The starting design is a 115-residue nanobody against a DsbA family protein from Streptomyces. Both the structures and the binding outcomes here come from computation, with nothing measured.

Target: MDNDSGPRAVLETWFDLQCSDCHTAQGDVDALRERYGDSLEIRLRHFPLPKHKYAYAAAQAAEEAYAQGGGEGYVRELLARTAELGERGETLLVELARESGLDADEVESALFDGRHLLAVDADQAEGKALGITGTPTYVIGGQRLDGGKSQEGLRERIGELVDAADGS

Starting nanobody: QVQLVESGGGLVQAGGSLRLSCAASGFDDEGQKVAWYRQAPGKEREWVAAISGGGVRTKYADSVKGRFTISRDNAKNTVYLQMNSLKPEDTAVYYCYVFEPWAYWGQGTQVTVSA

Structure prediction before any mutation:
């Protein structure tokens, strides 16, 4: 009998970190995290869009922030500043790491050497293979859910999928 | 737009040297940062070295430090990878990569190091 209290479902949030709609989506993500706690793992997946000049750099900085243990906070703050990212680029990415208490010099180094580039490319390729064409997009239990304004009741829909997995 | 042409690969005996070139069009006056990656058969691509647009800053993977040197000549829009003391483990297709404005990979050049 399995008494493991770890996550019962994984929600993938396919985000472009320069996308303002992904900032709006963070409210839904926060509500789901609060409701389900440890029974729902929420995982960032990268889908940088061609129209956003700094989306690739932002994804790489986020990966470095996660490697340092501060990725969730870093991404939350970055998504609140997408217009500023568009204007300041990598300067913002490094300054935000410093503001967040991370090793900003190591974030700058990661952007310089591209150590996270291949992971970001792999995410984007997988997203394309899943038919993802825009952000935000959610994937849970093999089902893709668009997170744009036409997705009324997104929290309830995801909750139903989480509850179904839990009721097994 | 950026177009990339790698050259300089070939067959060389262990201990030998090769110089790879990555010639590009479309770089601006300051250049873009460039990295070399390599991919051995059946393995994932791995980072080898990087150079800043101005050419002053460089960085190397531990496996090539002291043997490989990255440099650039911005007047010729060309980045070089001088590979000395080559080992069979260095056998791979070598790709140059330009970070901006969009991810651009060259088509690669084969380096084969025989025992």
């Amino acid at each position: 009998m399995d008494n493991d209290s770890g996550p019962r479902a994984v929600l993938e949030t396919w985000f472009d970190l320069q996308c303002s709609d992904c900032h709006t989506a963070q409210g839904d993500v926060d509500a789901l995290r609060e409701r389900y706690g440890d029974s729902l793992e929420i995982r960032l997946r990268h889908f940088p869009l061609p129209k956003h000049k700094y989306a690739y750099a932002a994804a790489q900085a986020a990966e470095e922030a996660y490697a340092q243990g501060g990725g969730e906070g870093y991404v939350r703050e970055l998504l609140a500043r997408t217009a500023e990212l568009g204007e300041r680029g990598e300067t913002l990415l490094v300054e935000l790491a410093r503001e967040s208490g991370l090793d900003a010099d190591e974030v700058e180094s990661a952007l310089f050497d591209g150590r996270h580039l291949l992971a970001v490319d792999a995410d984007q390729a997988e997203g394309k293979a899943l038919g993802i064409t825009g952000t935000p997009t959610y994937v849970i239990g093999g089902q893709r859910l668009d997170g744009g304004k036409s997705q009324e009741g997104l929290r309830e829909r995801i909750g139903e999928l989480v509850d179904a997995a839990d009721g097994s | 737009q950026v177009q990339l042409v790698e050259s300089g690969g070939g067959l060389v005996q262990a201990g030998g040297s090769l110089r790879l070139s990555c010639a590009a069009s479309g770089f601006d006056d300051e250049g873009q940062k460039v990295a070399w990656y390599r991919q051995a058969p059946g393995k994932e691509r791995e980072w080898v070295a990087a150079i800043s647009g101005g050419g002053v800053r460089t960085k190397y993977a531990d496996s090539v430090k002291g043997r490989f040197t990255i440099s650039r000549d911005n007047a010729k829009n060309t980045v070089y990878l001088q590979m000395n003391s080559l080992k069979p483990e260095d056998t791979a297709v070598y790709y140059c990569y330009v970070f901006e404005p969009w991810a651009y990979w060259g088509q690669g050049t084969q380096v084969t190091v025989s025992a």

Residues are numbered sequentially along each chain, without an antibody scheme. The nanobody sits on a mostly helical surface, with its Lys33, Ala50, Arg57 and Lys59 gathered around target Phe112. Those three basic residues form salt bridges with target Glu90, Glu108 and Asp113, respectively. Framework Tyr37 and Trp105 cover target Leu117 and Leu118, while CDR3 reaches target Pro50 through Trp102. The starting design is our first lead.

## Step 1: Position 53

Provided Gly53 to Asn is present, the binder's predicted hold on the target stays about the same. Neither residue makes a lasting target contact from this spot in CDR2, so the added amide apparently has nothing to work with. We keep the starting design.

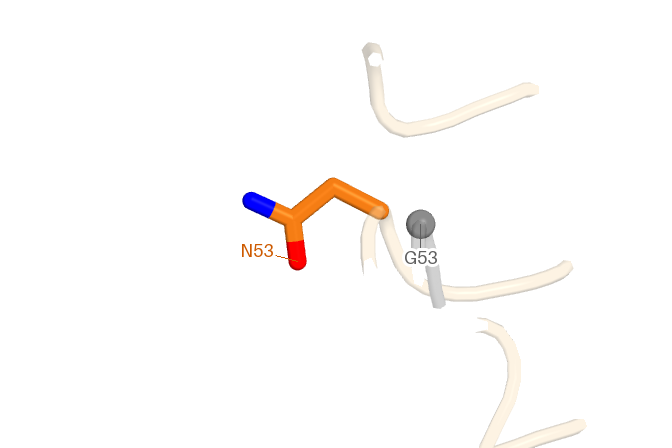
Gly53 to Asn, with no target residue near enough to draw; close-ups show old side chains gray, new ones orange and target residues blue. Here and below, any dashes link polar atoms that lie close in one sampled model; the text goes by what most predictions agree on, which may be fewer bonds.

## Step 2: Positions 50 and 52

Honestly, the mutant combining Ala50 to Ile and Ser52 to Ile looks like a setback in predicted binding. In the current lead, Ala50 rests against target Phe112 and Ser52 just grazes it. The mutant cannot be placed reliably on the target. Two branched side chains may crowd the ring, though we cannot separate their effects.

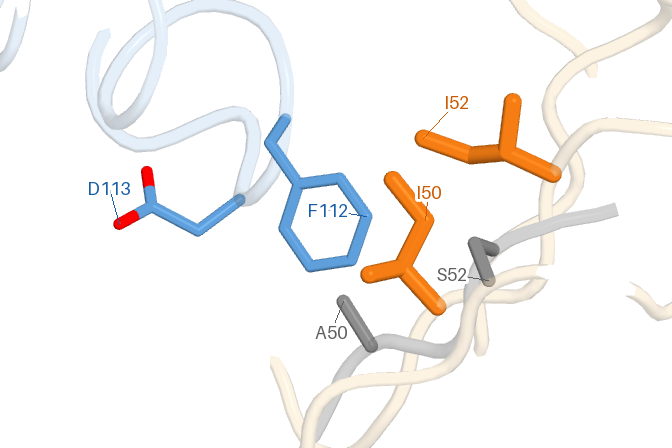
Ala50 to Ile and Ser52 to Ile, with target Phe112 and Asp113.

## Step 3: Positions 50 and 58

If Ala50 to Trp and Thr58 to Tyr were made, binding would be predicted to suffer badly. Both CDR2 positions border target Phe112, Thr58 only marginally, and again no trustworthy pose emerges. An indole in place of a methyl suggests a clash, but the tyrosine could contribute too.

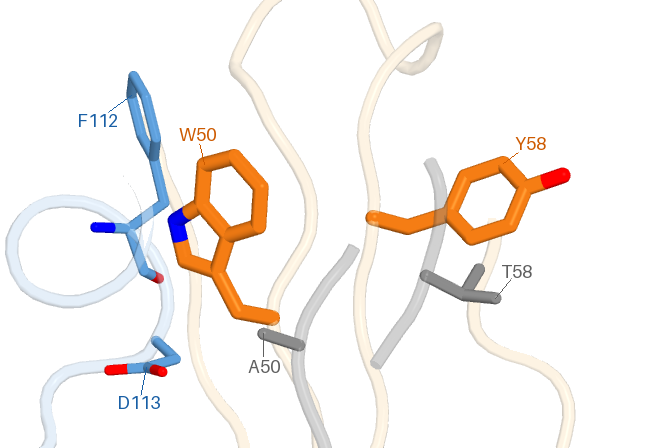
Ala50 to Trp and Thr58 to Tyr, with target Phe112 and Asp113.

## Step 4: Positions 33 and 103

With Lys33 to Arg and Ala103 to Val, the hold on the target is predicted to tighten. In CDR1, arginine keeps the salt bridge to target Glu90 and the Phe112 contact, but drops the hydrogen bond to the Leu111 backbone. In CDR3, where alanine had no stable partner, valine meets target Tyr56 and Leu117. Binder Ala50, Tyr97 and Phe99 also pick up target Asp113, Leu118 and Leu117, respectively.

Extra hydrophobic burial is a plausible explanation, although neither mutation is tested alone. Both pass into the current lead.

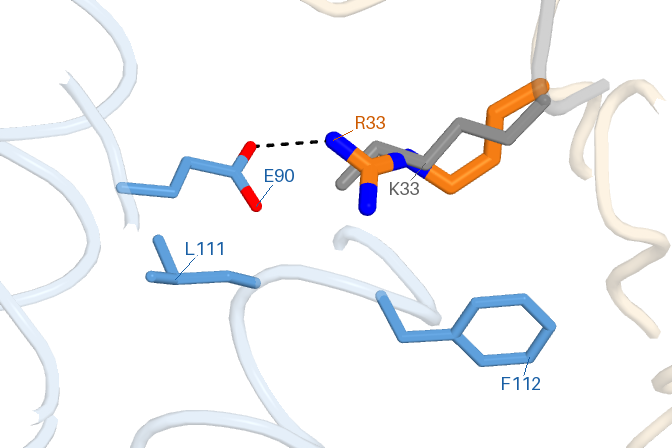
Lys33 to Arg, with target Glu90, Leu111 and Phe112.

## Step 5: Positions 33 and 57

The mutant with Arg33 to Lys and Arg57 to Pro looks like a large step backward in the prediction. The two arginines bridged to target Glu90 and Glu108 and both touched Phe112; now the pose is uncertain. Since Lys33 was accommodated at the start, I suspect the proline, which cannot form a salt bridge and restricts the CDR2 backbone.

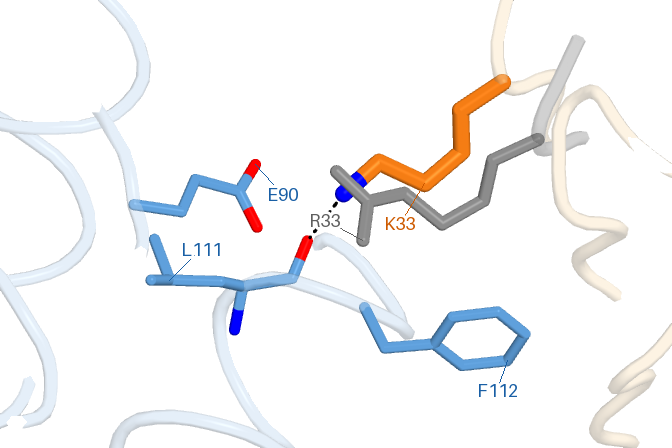
Arg33 to Lys, with target Glu90, Leu111 and Phe112.

## Step 6: Position 57

If Arg57 to Asp were made alone, modelled binding would be compromised. Aspartate still touches target Phe112, but the salt bridge to Glu108 goes, as does the contact between binder Ala50 and target Asp113. This acidic stretch appears to prefer a positive partner, which fits the proline result too. Arg57 stays.

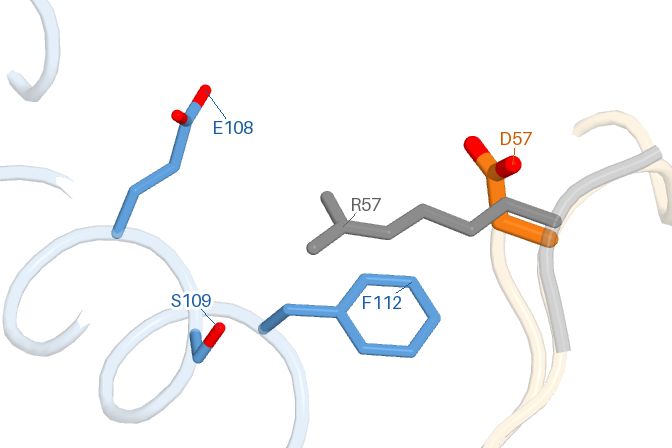
Arg57 to Asp, with target Glu108, Ser109 and Phe112.

## Step 7: Positions 54 and 101

Provided Gly54 to Asp and Pro101 to Tyr are present, the binder is expected to hold more tightly. Position 54 in CDR2 has no persistent target contact either way. In CDR3, proline touched target Lys53, whereas tyrosine lies against both Lys53 and Tyr54. An aromatic ring suits a lysine's aliphatic stem and a neighboring ring, so it is the likelier contributor, though it is not isolated. Both mutations join the current lead.

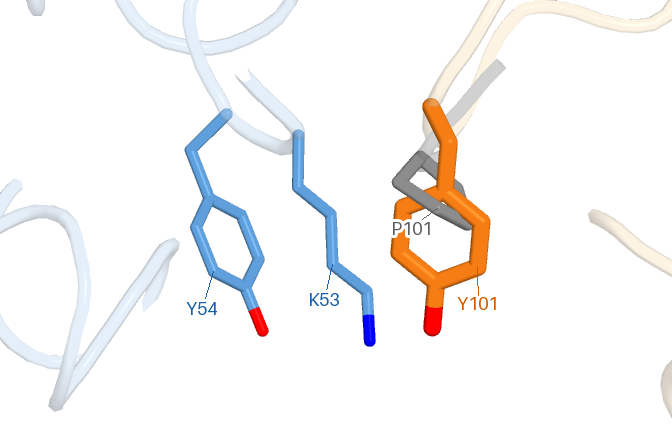
Pro101 to Tyr, with target Lys53 and Tyr54.

## Step 8: Positions 100 and 101

Honestly, the mutant pairing Glu100 to Pro with Tyr101 to Trp looks like a loss in computed binding. Proline removes a negative charge near target Glu90 and touches Lys53 and Tyr54, but tryptophan keeps only Lys53. Binder Phe99 loses target Phe112 and Asp113, and Tyr97 loses Leu118. Binder Trp105 gains target Leu117 and a hydrogen bond to Asp121, yet CDR3 seems to fit less well overall.

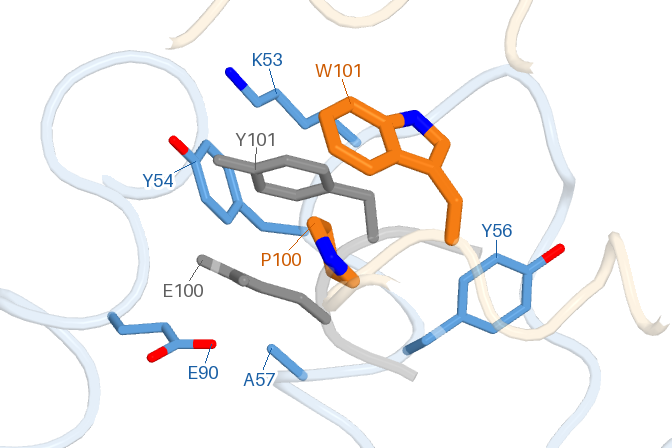
Glu100 to Pro and Tyr101 to Trp, with target Lys53, Tyr54, Tyr56 and Glu90.

## Step 9: Positions 59 and 100

If Lys59 to His and Glu100 to Leu were made, predicted binding would weaken. In the current lead, Lys59 forms a salt bridge with target Asp113, hydrogen-bonds to Ser109 and touches Phe112. The shorter, largely neutral histidine retains Phe112 but offers only a hydrogen bond to Asp113. Leu100 finds no partner, and binder Phe99 and Tyr97 lose the same contacts as in step 8. Removing the like charges near target Arg115 and Glu90 apparently does not compensate.

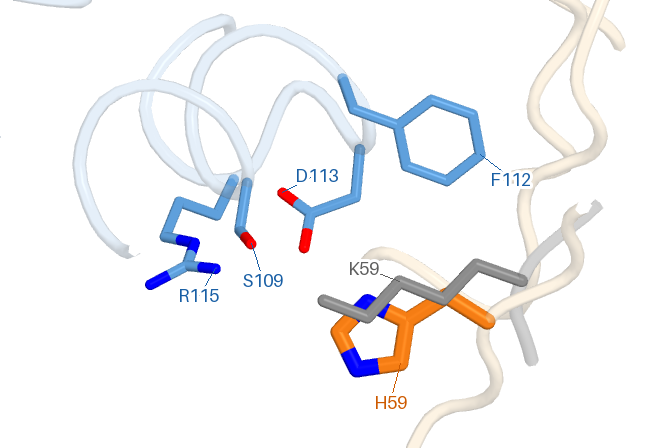
Lys59 to His, with target Ser109, Phe112, Asp113 and Arg115.

## Step 10: Positions 102 and 103

With Trp102 to Arg and Val103 to Pro, the modelled hold loosens. Arginine preserves tryptophan's contact with target Pro50, including the backbone hydrogen bond. Proline keeps target Tyr56 but gives up Leu117. Binder Tyr101 also loses target Tyr54, and Leu118 passes from binder Tyr97 to Trp105. Thinner hydrophobic coverage by CDR3 could explain this, with either mutation responsible.

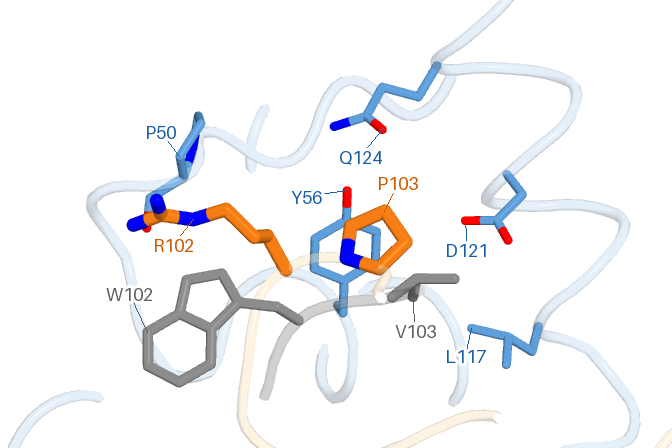
Trp102 to Arg and Val103 to Pro, with target Pro50, Tyr56 and Leu117.

## Step 11: Position 59

The Lys59 to Leu mutant looks like a step backward for predicted affinity. Leucine maintains the contact with target Phe112 but can engage neither Ser109 nor Asp113 through polar bonds. Taken with the histidine result, this suggests that the lysine's charged tip is worth its proximity to target Arg115.

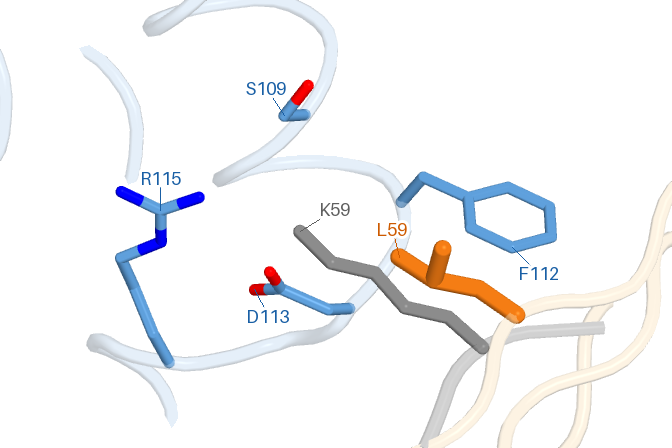
Lys59 to Leu, with target Ser109, Phe112, Asp113 and Arg115.

## Step 12: Position 50

If Ala50 to Asn were made, binding would probably be compromised in the model. Asparagine keeps alanine's contacts with target Phe112 and Asp113 and even adds hydrogen bonds to their backbone, so the contacts do not explain the result. Burying a larger, polar group may cost more than those bonds return. A tight space would also fit the isoleucine and tryptophan variants.

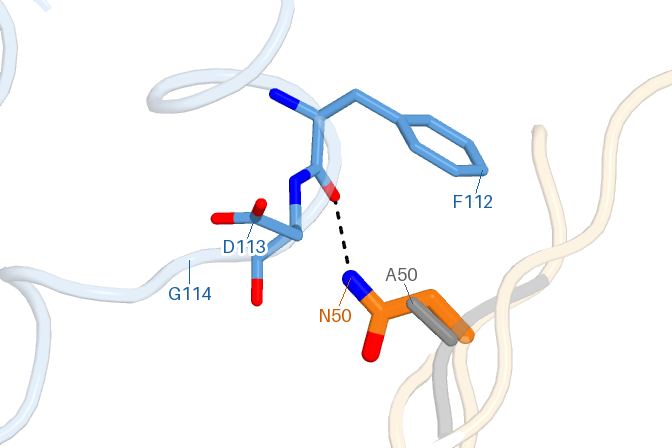
Ala50 to Asn, with target Phe112, Asp113 and Gly114.

## Step 13: Position 99

Provided Phe99 to Ser is present, the binder's hold is expected to slacken. This CDR3 ring spans target Phe112, Asp113, Gly114 and Leu117, and serine maintains none of those contacts. Binder Trp105 picks up target Leu117, while Tyr97 loses Leu118. The small hydroxyl side chain probably leaves a hollow in the middle of the interface.

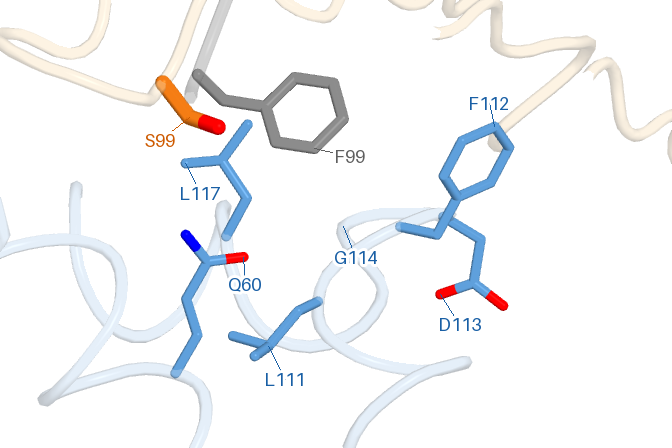
Phe99 to Ser, with target Phe112, Asp113, Gly114 and Leu117.

## Step 14: Positions 52 and 102

Honestly, the mutant with Ser52 to Gln and Trp102 to Gly looks like a decline in predicted binding. Glutamine makes fuller contact with target Phe112, but glycine abandons Pro50 and merely brushes Tyr56. Binder Phe99 loses target Asp113 and Leu117, and Tyr97 loses Leu118. I would infer that the indole helps seat CDR3, although the glutamine's effect is unresolved.

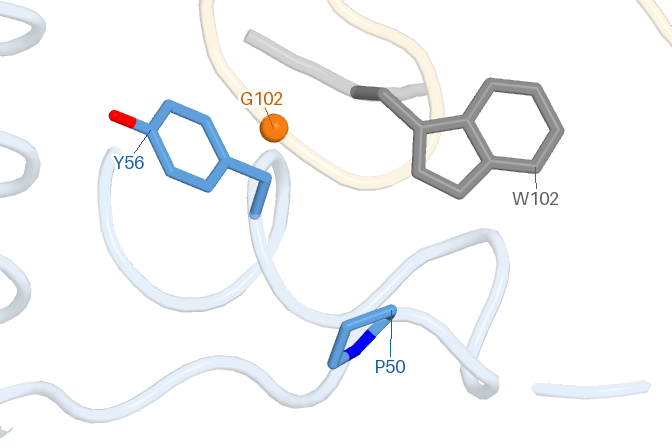
Trp102 to Gly, with target Pro50 and Tyr56.

## Step 15: Position 97

If Tyr97 to Met were made, binding would be predicted to improve. At the base of CDR3, tyrosine touched target Leu117 and Leu118, while methionine keeps only Leu117. However, binder Trp105 now covers Leu118 and hydrogen-bonds to target Asp121, and Trp102 reaches Pro48. Binder Arg33 and Lys59 both lose target Phe112.

The slimmer, flexible side chain may let its neighbors settle better against the target. This single mutation enters the current lead.

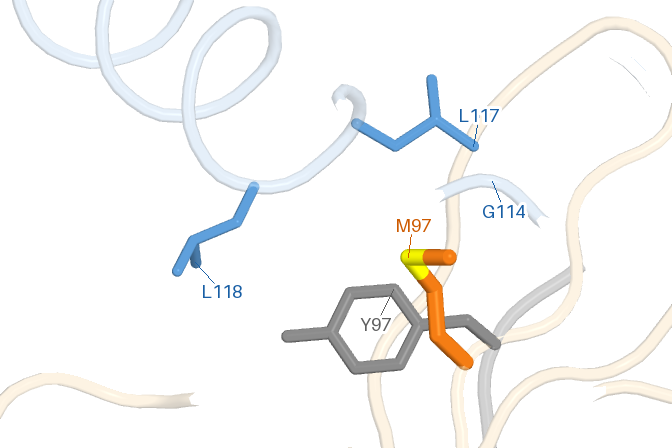
Tyr97 to Met, with target Gly114, Leu117 and Leu118.

## Step 16: Positions 31 and 34

With Gly31 to Asp and Val34 to Tyr, the computed hold weakens. Neither CDR1 position engages the target consistently, before or after, so the effect is presumably indirect. Binder Phe99 leaves target Phe112, Asp113 and Gly114 for Tyr56, even as Arg33 and Lys59 regain Phe112. Position 34 usually faces the nanobody core, where a tyrosine could disturb the loops.

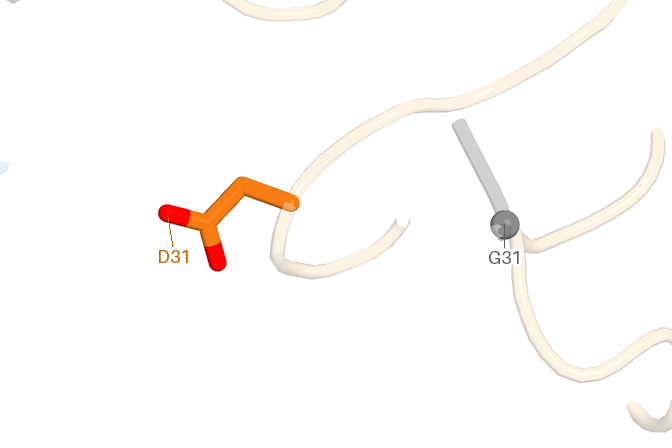
Gly31 to Asp, with the old binder laid onto the new pose and no target residue close enough to draw.

## Step 17: Positions 51 and 101

The mutant carrying Ile51 to Pro and Tyr101 to Trp looks like a major setback in the prediction. Position 51 only skims target Phe112 either way, but binder Ala50 and Arg57 both lose that ring, and the bridge from Arg57 to Glu108 breaks. Trp101 again keeps target Lys53 without Tyr54. Binder Arg33 regains target Phe112 and Lys59 forms a bridge to Glu106, evidently too little to compensate. Proline may distort the CDR2 strand, although the tryptophan could share the cost.

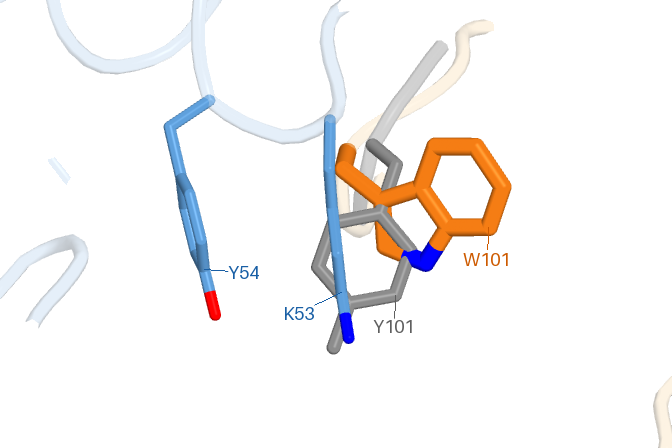
Tyr101 to Trp, with target Lys53 and Tyr54.

## The final design

The best design is the lead from step 15, carrying Lys33 to Arg, Gly54 to Asp, Tyr97 to Met, Pro101 to Tyr and Ala103 to Val. It is predicted to bind far better than the start, with a confidently modelled interface.

Final nanobody: QVQLVESGGGLVQAGGSLRLSCAASGFDDEGQRVAWYRQAPGKEREWVAAISGDGVRTKYADSVKGRFTISRDNAKNTVYLQMNSLKPEDTAVYYCMVFEYWVYWGQGTQVTVSA

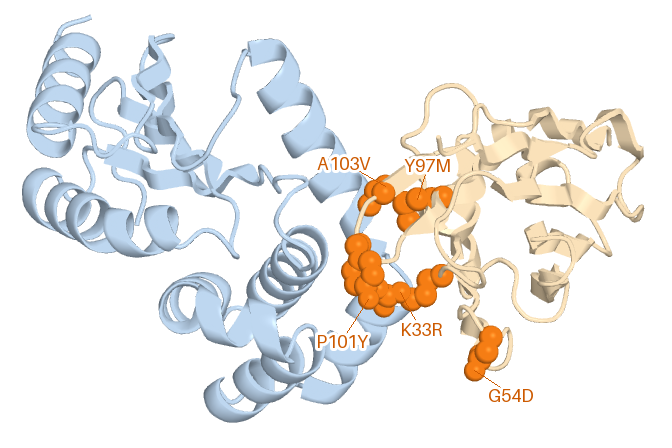
The final complex, with the target pale blue, the binder pale orange and side chains that differ from the start as orange spheres.

## What this target wants

The predictions favor positive side chains around the target's acidic residues: binder Arg33 at Glu90, Arg57 at Glu108 and Lys59 at Asp113. Single mutations support the last two. Between them, beside target Phe112, binder position 50 does best as a small alanine.

They also favor broad hydrophobic coverage from CDR3. That means a ring at binder position 99 across the target's Phe112 to Leu117 stretch, and a flexible methionine at 97 against Leu117. With less direct evidence, they favor binder Tyr101 at target Lys53 and Tyr54, Trp102 at the Pro48 to Pro50 loop, and Val103 at Tyr56 and Leu117. Framework Tyr37, Trp47 and Trp105 add hydrogen bonds and packing, but are never varied.

On this evidence, avoid enlarging binder position 50, removing the positive charge at 57 or 59, or stripping the rings from 99 and 102. Every variant that introduces a proline also fares worse, though always alongside another mutation. An added hydrogen bond or a relieved repulsion does not by itself ensure better predicted binding.